# Side-chain requirements of a minibinder for a ribosomal protein acetyltransferase

A glutamate projects from a strand of the target, [Ribosomal protein bS18]-alanine N-acetyltransferase from an Actinomycetes bacterium, into a site lined with acidic, aromatic and aliphatic residues. An 81-residue minibinder was varied against this site, with each variant built from, and compared with, the best design so far, called the incumbent. All structures and outcomes were computed, and none was tested by experiment.

Target: MIRLASAADLATIHGLEQILFPDDAWPLEKIDDDLHSPYARFVVADAEGQVAGYAIAQYLPGNDVADIQNIAVVESHRGRGVGAELLDNLIAWSVDQGASAIMLEVRDDNTVAQSLYASRGFAVIATRAQYYQPAGVDALVMRKEVSA

Starting binder: MVRFGIGPRARGRYYIEWRSRRYIRELLREGADLSLEELLERLLEFMERIAEEYEEEHGEVDPLDAERIRRIEKFVRLEKR

Predicted complex (target, then binder):
Amino acid sequence: MIRLASAADLATIHGLEQILFPDDAWPLEKIDDDLHSPYARFVVADAEGQVAGYAIAQYLPGNDVADIQNIAVVESHRGRGVGAELLDNLIAWSVDQGASAIMLEVRDDNTVAQSLYASRGFAVIATRAQYYQPAGVDALVMRKEVSA
Amino acid sequence: MVRFGIGPRARGRYYIEWRSRRYIRELLREGADLSLEELLERLLEFMERIAEEYEEEHGEVDPLDAERIRRIEKFVRLEKR
């Protein structure tokens, strides 16, 4: 079940950040700011009281583009469509907010995620060389047009 | 090597934007009487400093670009209202 993240999720999400992104975990303060931001959609995939994944998008009113900042699925819950549910929730929210496009940055070597995004109408529009460090992995910049 | 479950991940540009949004909120909370032009000047100076901090910490340059500047300017206008 996809639900809004709340302050009660802060410690759990921060802990997951350390596990999932050990070289690039977001600080506690950023996560807390995002949980309280009127410009963000921060959601959790709840599986029987456990956080199976989390995701966040940002949209500033009057801007044309919403940004998906993160989609993460806990290892034990992978392969069950959780990522797609999180993505679809963020897309629906972005459209509801009035965005005309949605953008994201994804690892070049993550072909499974890229396929999911392509299936939802995202197309690659640019590459950012060695964007993900320290590994030096390129980012693909992907964009989905959404009709108003 | 393909693990469906780690999706898109923003990096340095969102860190710079996040730090910049906090900085502007602090200026406005402290009752600063700065004009929009003065706020944007201070913001650009701040963004250059935190871009340097990011480069030192992560060992790469993620230069400011027009898109990032435009998004932060939009944030300033929304917060100043």

In the starting model, binder P8, R9 and R13 surrounded that glutamate, E105. The binder's first helix continued past target D33, and its third lay against target Y39 and L60. Substituted positions below always belong to the binder.

## 1. Positions 2, 9 and 25

Changing V to I at position 2, R to Y at 9 and R to M at 25 left predicted binding about the same. R9 had formed salt bridges with target E17 and D24, whereas the tyrosine lay against target E105, R128 and Y131. I2 reached target R78 and N110, and M25 found no partner. New contacts may have offset the lost bridges.

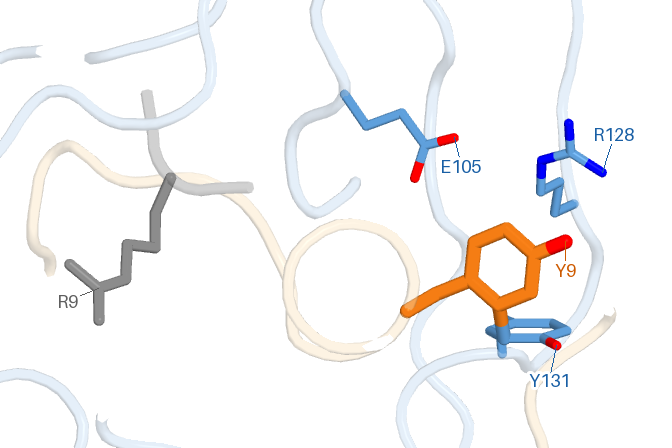
R to Y at position 9 near target E105, R128 and Y131, with the old binder overlaid on the new pose (old side chain gray, new orange, target residues blue). Each close-up shows one of several predicted models, with close polar atoms joined by dashes; the discussion ignores those that don't recur across predictions.

## 2. Positions 75 and 78

F to M at position 75 with L to F at 78 was predicted to bind more weakly. Both original side chains had rested on target Y39 and L60, and the variant could not be placed reliably. This hydrophobic patch may be sensitive to shape, though neither substitution was isolated.

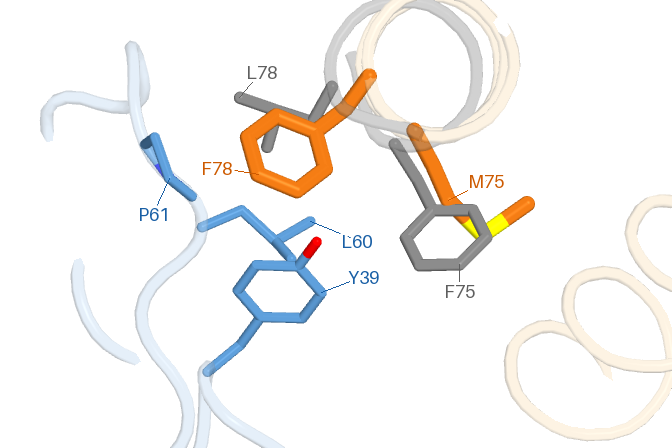
F to M at 75 and L to F at 78, with target Y39, L60 and P61.

## 3. Positions 5, 11 and 18

G to F at position 5, R to V at 11 and W to Q at 18 were together expected to hurt severely. No dependable pose emerged. R11 had paired with target D24, and W18 had covered target P27, E29 and K30 while hydrogen bonding to D33. Losing either interaction, or adding a ring at position 5, could have been responsible.

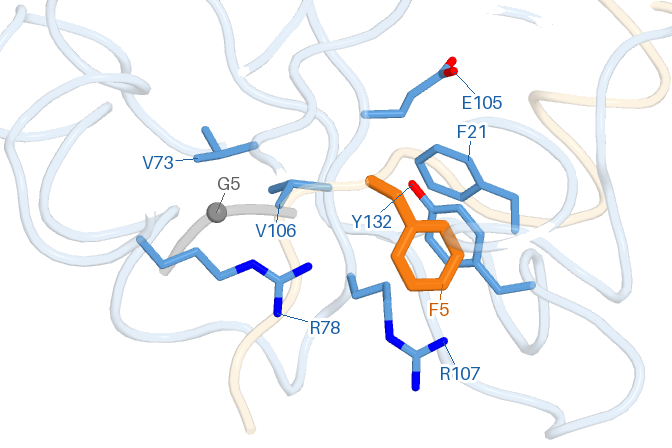
G to F at 5, overlaid on the earlier pose, near target F21, V73, R78 and E105.

## 4. Positions 9 and 70

R to H at position 9 and R to L at 70 were predicted to be tolerated. The histidine only grazed target D24 and Y131, binder P8 gained contact with target D24, and position 70 stayed outside the interface. For all its contacts, R9 again appeared replaceable.

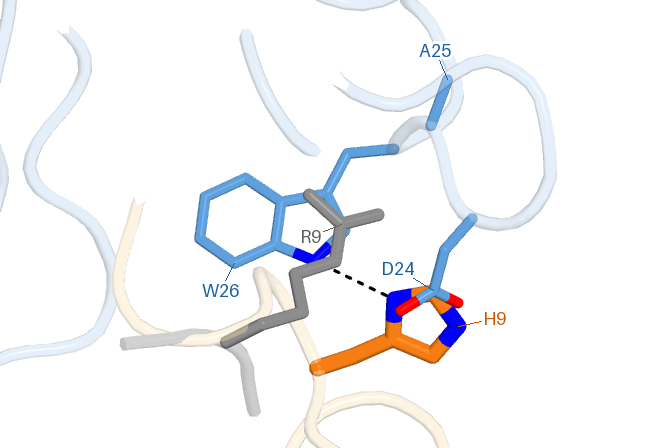
R to H at 9 beside target D24, A25 and W26, with the old binder overlaid on the new pose.

## 5. Positions 5, 11 and 13

The variant with G to E at position 5, R to F at 11 and R to K at 13 matched the incumbent in silico. F11 gave up the salt bridge to target D24 but lay against D24, W26 and P27, while E5 merely brushed target F21. K13 kept the bridge to target E105, suggesting that either positive side chain could serve.

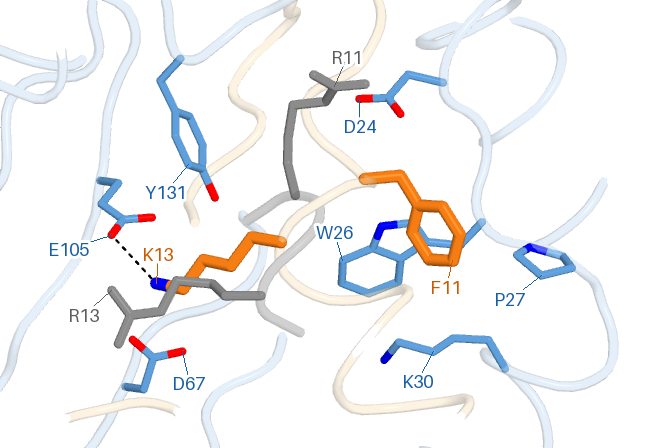
R to F at 11 and R to K at 13, with target D24, W26, P27 and E105.

## 6. Positions 8, 22 and 79

P to V at position 8, R to Q at 22 and E to A at 79 were predicted to be highly damaging. P8 had nestled against target I71, L104 and E105, R22 had paired with target D33, and E79 had hydrogen bonded to target Y39. With widely separated contacts altered and the resulting pose uncertain, the cause could not be localized.

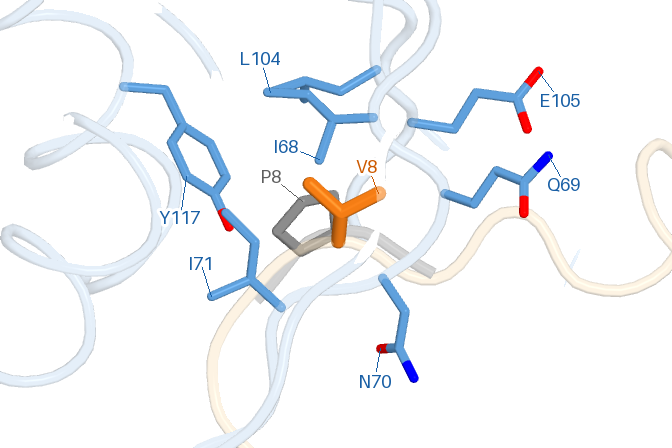
P to V at 8, with target I71, L104 and E105.

## 7. Positions 17, 74 and 79

E to D at position 17, K to R at 74 and E to D at 79 underperformed badly in silico. The originals had lain near target Q58, L60 and Y39, respectively, and the variant's placement was unreliable. All charges were conserved, so reach may have mattered: a shorter acid at 79 might miss target Y39.

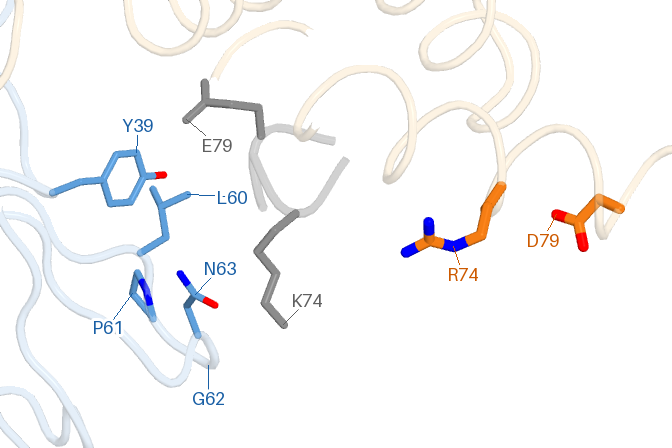
K to R at 74 and E to D at 79, overlaid on the earlier pose, near target Y39, L60 and G62.

## 8. Positions 60, 71 and 74

Predicted binding changed little with E to G at position 60, R to D at 71 and K to A at 74. Position 60 lost target Q133, and A74 barely reached the loop that the lysine had rested on. D71 exchanged the salt bridge to target D67 for contact with L60 and a hydrogen bond to N63, which may have compensated.

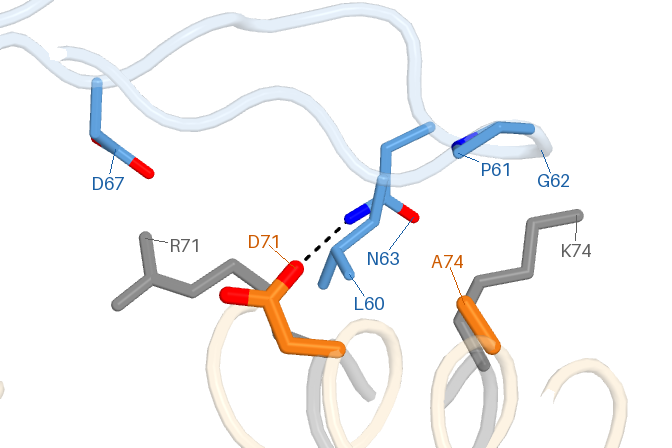
R to D at 71 and K to A at 74, with target L60, N63 and D67.

## 9. Positions 1, 18 and 71

M to Y at position 1, W to D at 18 and R to N at 71 gave much weaker predicted binding. No pose was trustworthy. M1 had lacked a steady partner, and R71 had been replaceable in variant 8, so suspicion fell on position 18. An aspartate there would remove a broad ring and put negative charge near target E29 and D33.

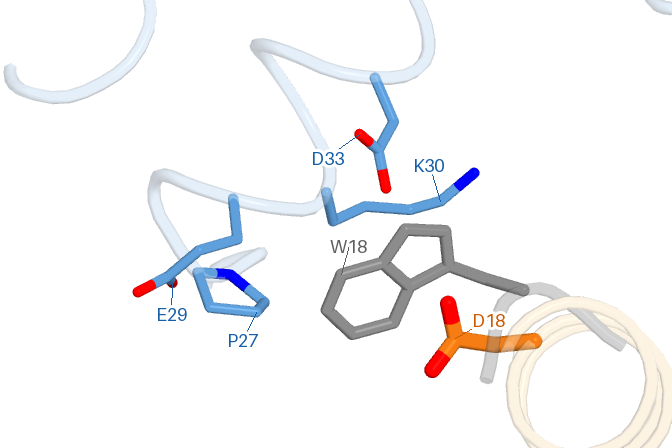
W to D at 18, with target P27, E29, K30 and D33.

## 10. Positions 2, 60 and 75

V to Q at position 2, E to R at 60 and F to R at 75 were expected neither to help nor to hurt. Q2 and R60 made only glancing contacts. R75 retained target L60 and hydrogen bonded to Q58, although target Y39 lost its contacts with binder positions 75 and 79. Binder D62 gained a salt bridge to target R128, possibly balancing that loss.

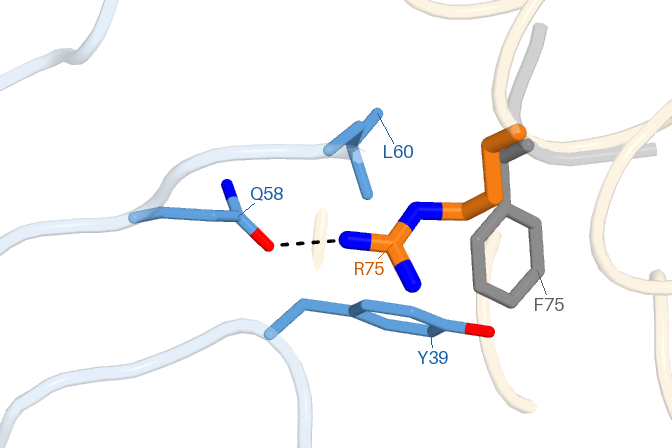
F to R at 75, with target Y39, Q58 and L60.

## 11. Positions 7 and 9

G to S at position 7 with R to N at 9 was predicted to bind much more tightly, and became the incumbent. The pose shifted. G7's backbone hydrogen bond to target I71 and R9's extensive network disappeared, leaving both new residues just brushing target Q130. Binder R11 took over the salt bridge to target E17 and the contact with F21, while binder A10 settled against target E105. The gain probably came from this rearrangement, which could not be assigned to either substitution alone.

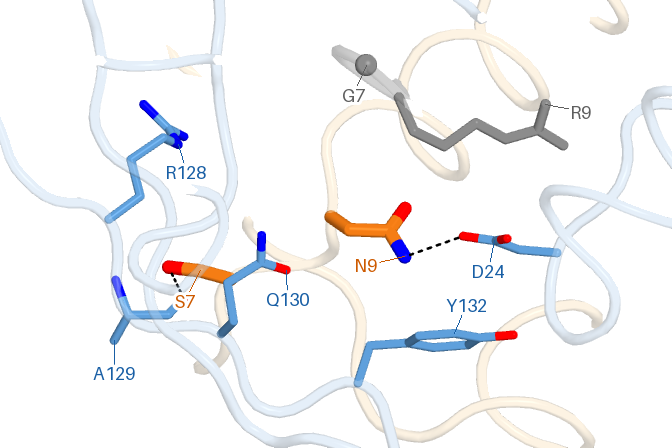
G to S at 7 and R to N at 9 near target D24, Q130 and Y132, with the old binder overlaid on the new pose.

## 12. Positions 17 and 21

The pairing of E to R at position 17 and R to P at 21 was expected to hurt greatly. Both original residues had lain near target Q58, and the variant had no credible pose. Proline may have disrupted the first helix, although the charge reversal at 17 could also have contributed.

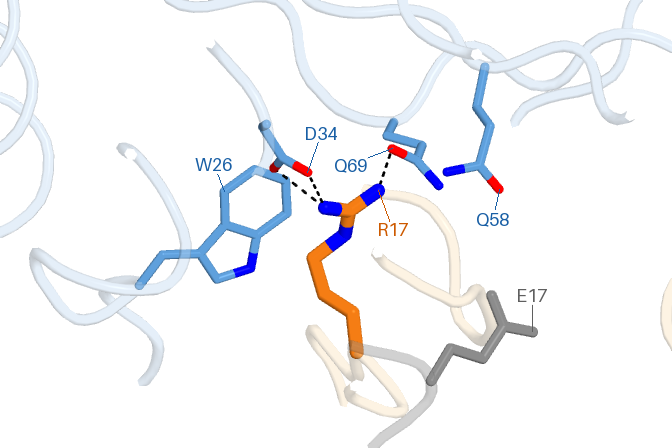
E to R at 17, with target W26, D34, Q58 and Q69.

## 13. Positions 5, 9 and 54

G to W at position 5, N to T at 9 and Y to D at 54 fell far below the incumbent in silico. The pose was uncertain, and the sparse original contacts did not explain the result. As in variant 3, a large ring at position 5 may have crowded the loop; removing Y54 might also have destabilized the binder's second helix.

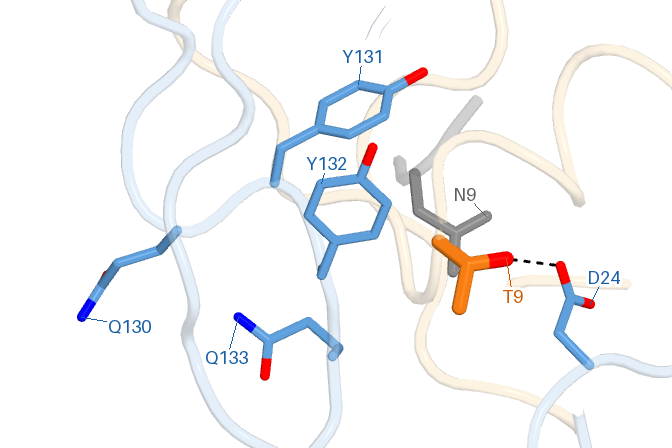
N to T at 9, with target D24, Q130, Y131 and Y132.

## 14. Positions 6, 43 and 74

I to L at position 6, L to A at 43 and K to R at 74 were predicted to be advantageous, and all were carried forward. Unlike the isoleucine in the shifted pose, L6 reached target Q69 and N70, perhaps because leucine branches farther from the backbone. R74 kept target L60 and G62 and added N63, binder F4 gained target G83, and position 43 remained out of contact. The arginine at 74 was thus unlikely to explain variant 7 by itself.

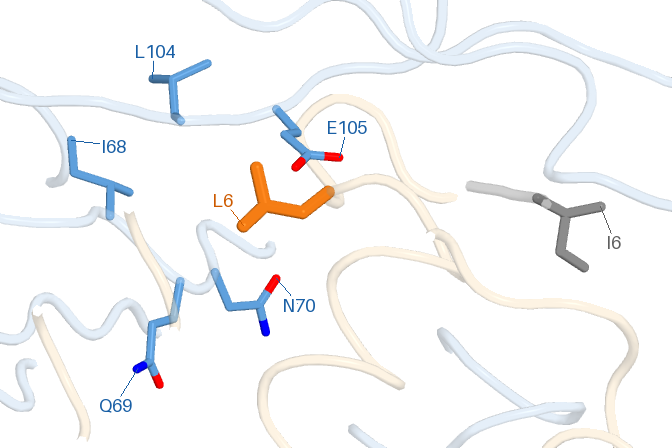
I to L at 6 near target Q69, N70 and E105, with the old binder overlaid on the new pose.

## 15. Positions 21, 36 and 68

With R to Q at position 21, L to E at 36 and R to T at 68, the variant outperformed the incumbent in silico and replaced it. R21 had by then only skimmed target D34 and Q58. The shorter Q21 hydrogen bonded to target Q58, as did binder E17. Positions 36 and 68 had no steady partners, making this polar cluster the likeliest, though unproven, source of the gain.

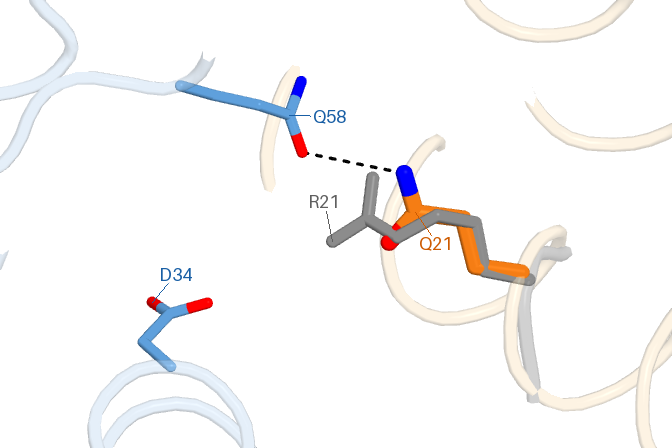
R to Q at 21, with target D34 and Q58.

## 16. Positions 24, 25 and 30

I to L at position 24, R to E at 25 and E to Q at 30 made no clear predicted difference. Only R25 had approached the target, loosely, at P38 and Y39, and none of the replacements engaged it. Elsewhere, binder H58 gained a hydrogen bond to the backbone of target D23, while binder F4 lost one to target Y117.

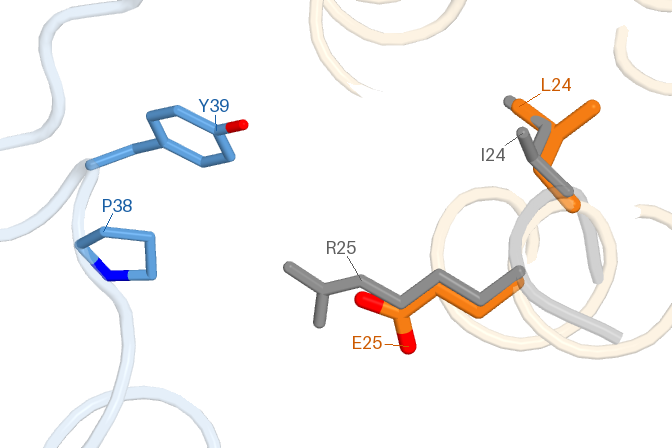
I to L at 24 and R to E at 25, with target P38 and Y39.

## 17. Positions 7 and 56

S to G at position 7 and E to R at 56 were predicted to be neutral. The reversion removed a hydrogen bond that S7 now made to target E105, position 56 stayed clear of the target, and binder H58 again reached target D23. Serine therefore seemed dispensable at this stage, hinting that N9 had mattered more in variant 11.

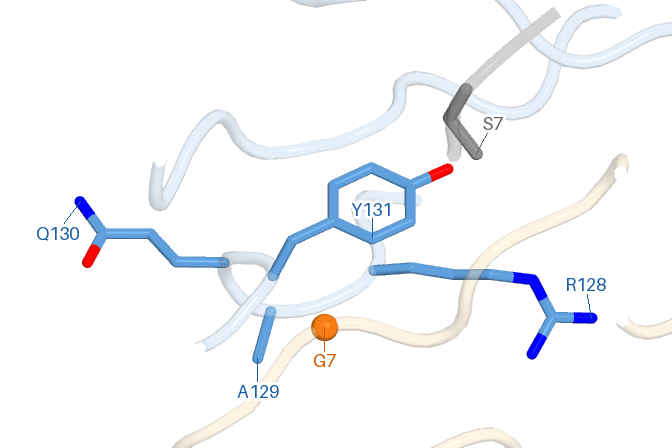
S to G at 7 near target R128, Q130 and Y131, with the old binder overlaid on the new pose.

## 18. Positions 25, 32 and 76

R to E at position 25, A to V at 32 and V to I at 76 performed on a par with the incumbent in silico. None of the new side chains held a target contact. Reversing the charge at 25 again had little effect, consistent with a peripheral location.

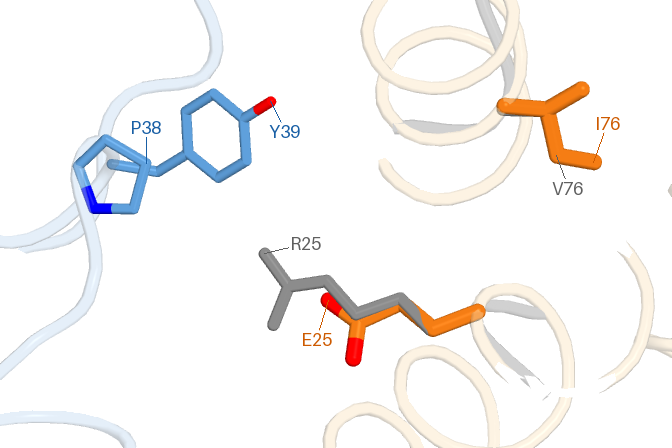
R to E at 25 and V to I at 76, with target P38 and Y39.

## 19. Positions 3, 4 and 67

R to L at position 3, F to L at 4 and E to A at 67 left expected binding essentially unchanged. L3 moved from target F21 to R78, keeping its backbone hydrogen bond to N110 and removing a positive charge near R107. L4 retained target I71, V73, G83 and A113 but no longer packed against L116 or Y117, and A67 lost target M103. Reduced repulsion may have offset the smaller contact surface.

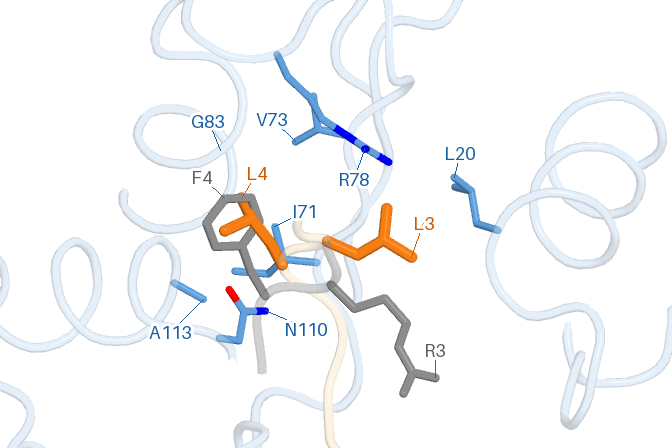
R to L at 3 and F to L at 4, with target I71, V73, R78 and A113.

## What the target wants from a binder

The best design was variant 15, which combined the substitutions of variants 11, 14 and 15. It had a confidently modelled interface and was predicted to bind far more tightly than the starting binder.

Final binder: MVRFGLSPNARGRYYIEWRSQRYIRELLREGADLSEEELLERALEFMERIAEEYEEEHGEVDPLDAETIRRIERFVRLEKR

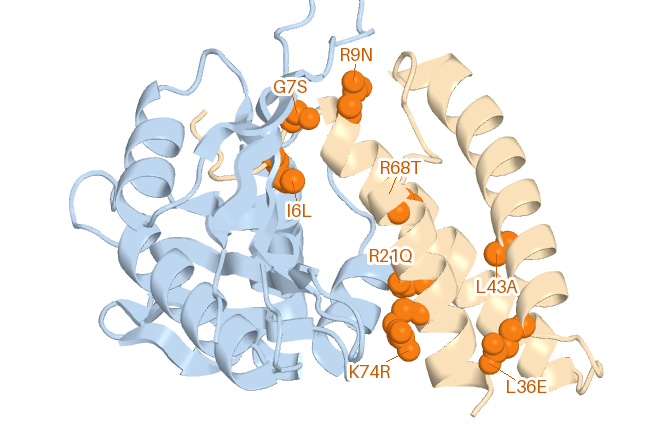
The final complex, with the target pale blue, the binder pale orange and side chains that differ from the start shown as orange spheres.

The predictions favored an N-terminal loop that hydrogen bonded through its backbone to target I71, E105 and Y117. It carried a hydrophobic residue, F or L, at position 4, glycine at 5, and leucine at 6 against target W26, Q69 and N70. Asparagine at 9 accompanied the pose in which binder R11 engaged target E17 and D24.

Along the first helix, the favored pattern was a positive side chain at 13 for target E105, tryptophan at 18 and arginine at 22 near target D33, and hydrogen-bonding residues at 17 and 21 for target Q58. On the third helix, R74, F75, L78 and E79 covered the target's Y39 and its loop from L60 to N63. Binder positions 25 and 60 accepted varied chemistry.

The predictions argued against large aromatics at 5, small polar replacements at 18, proline at 21, changes to the acid at 17, shorter side chains at 79, and methionine at 75 paired with phenylalanine at 78. Each caution remained an inference from substitutions made in combination.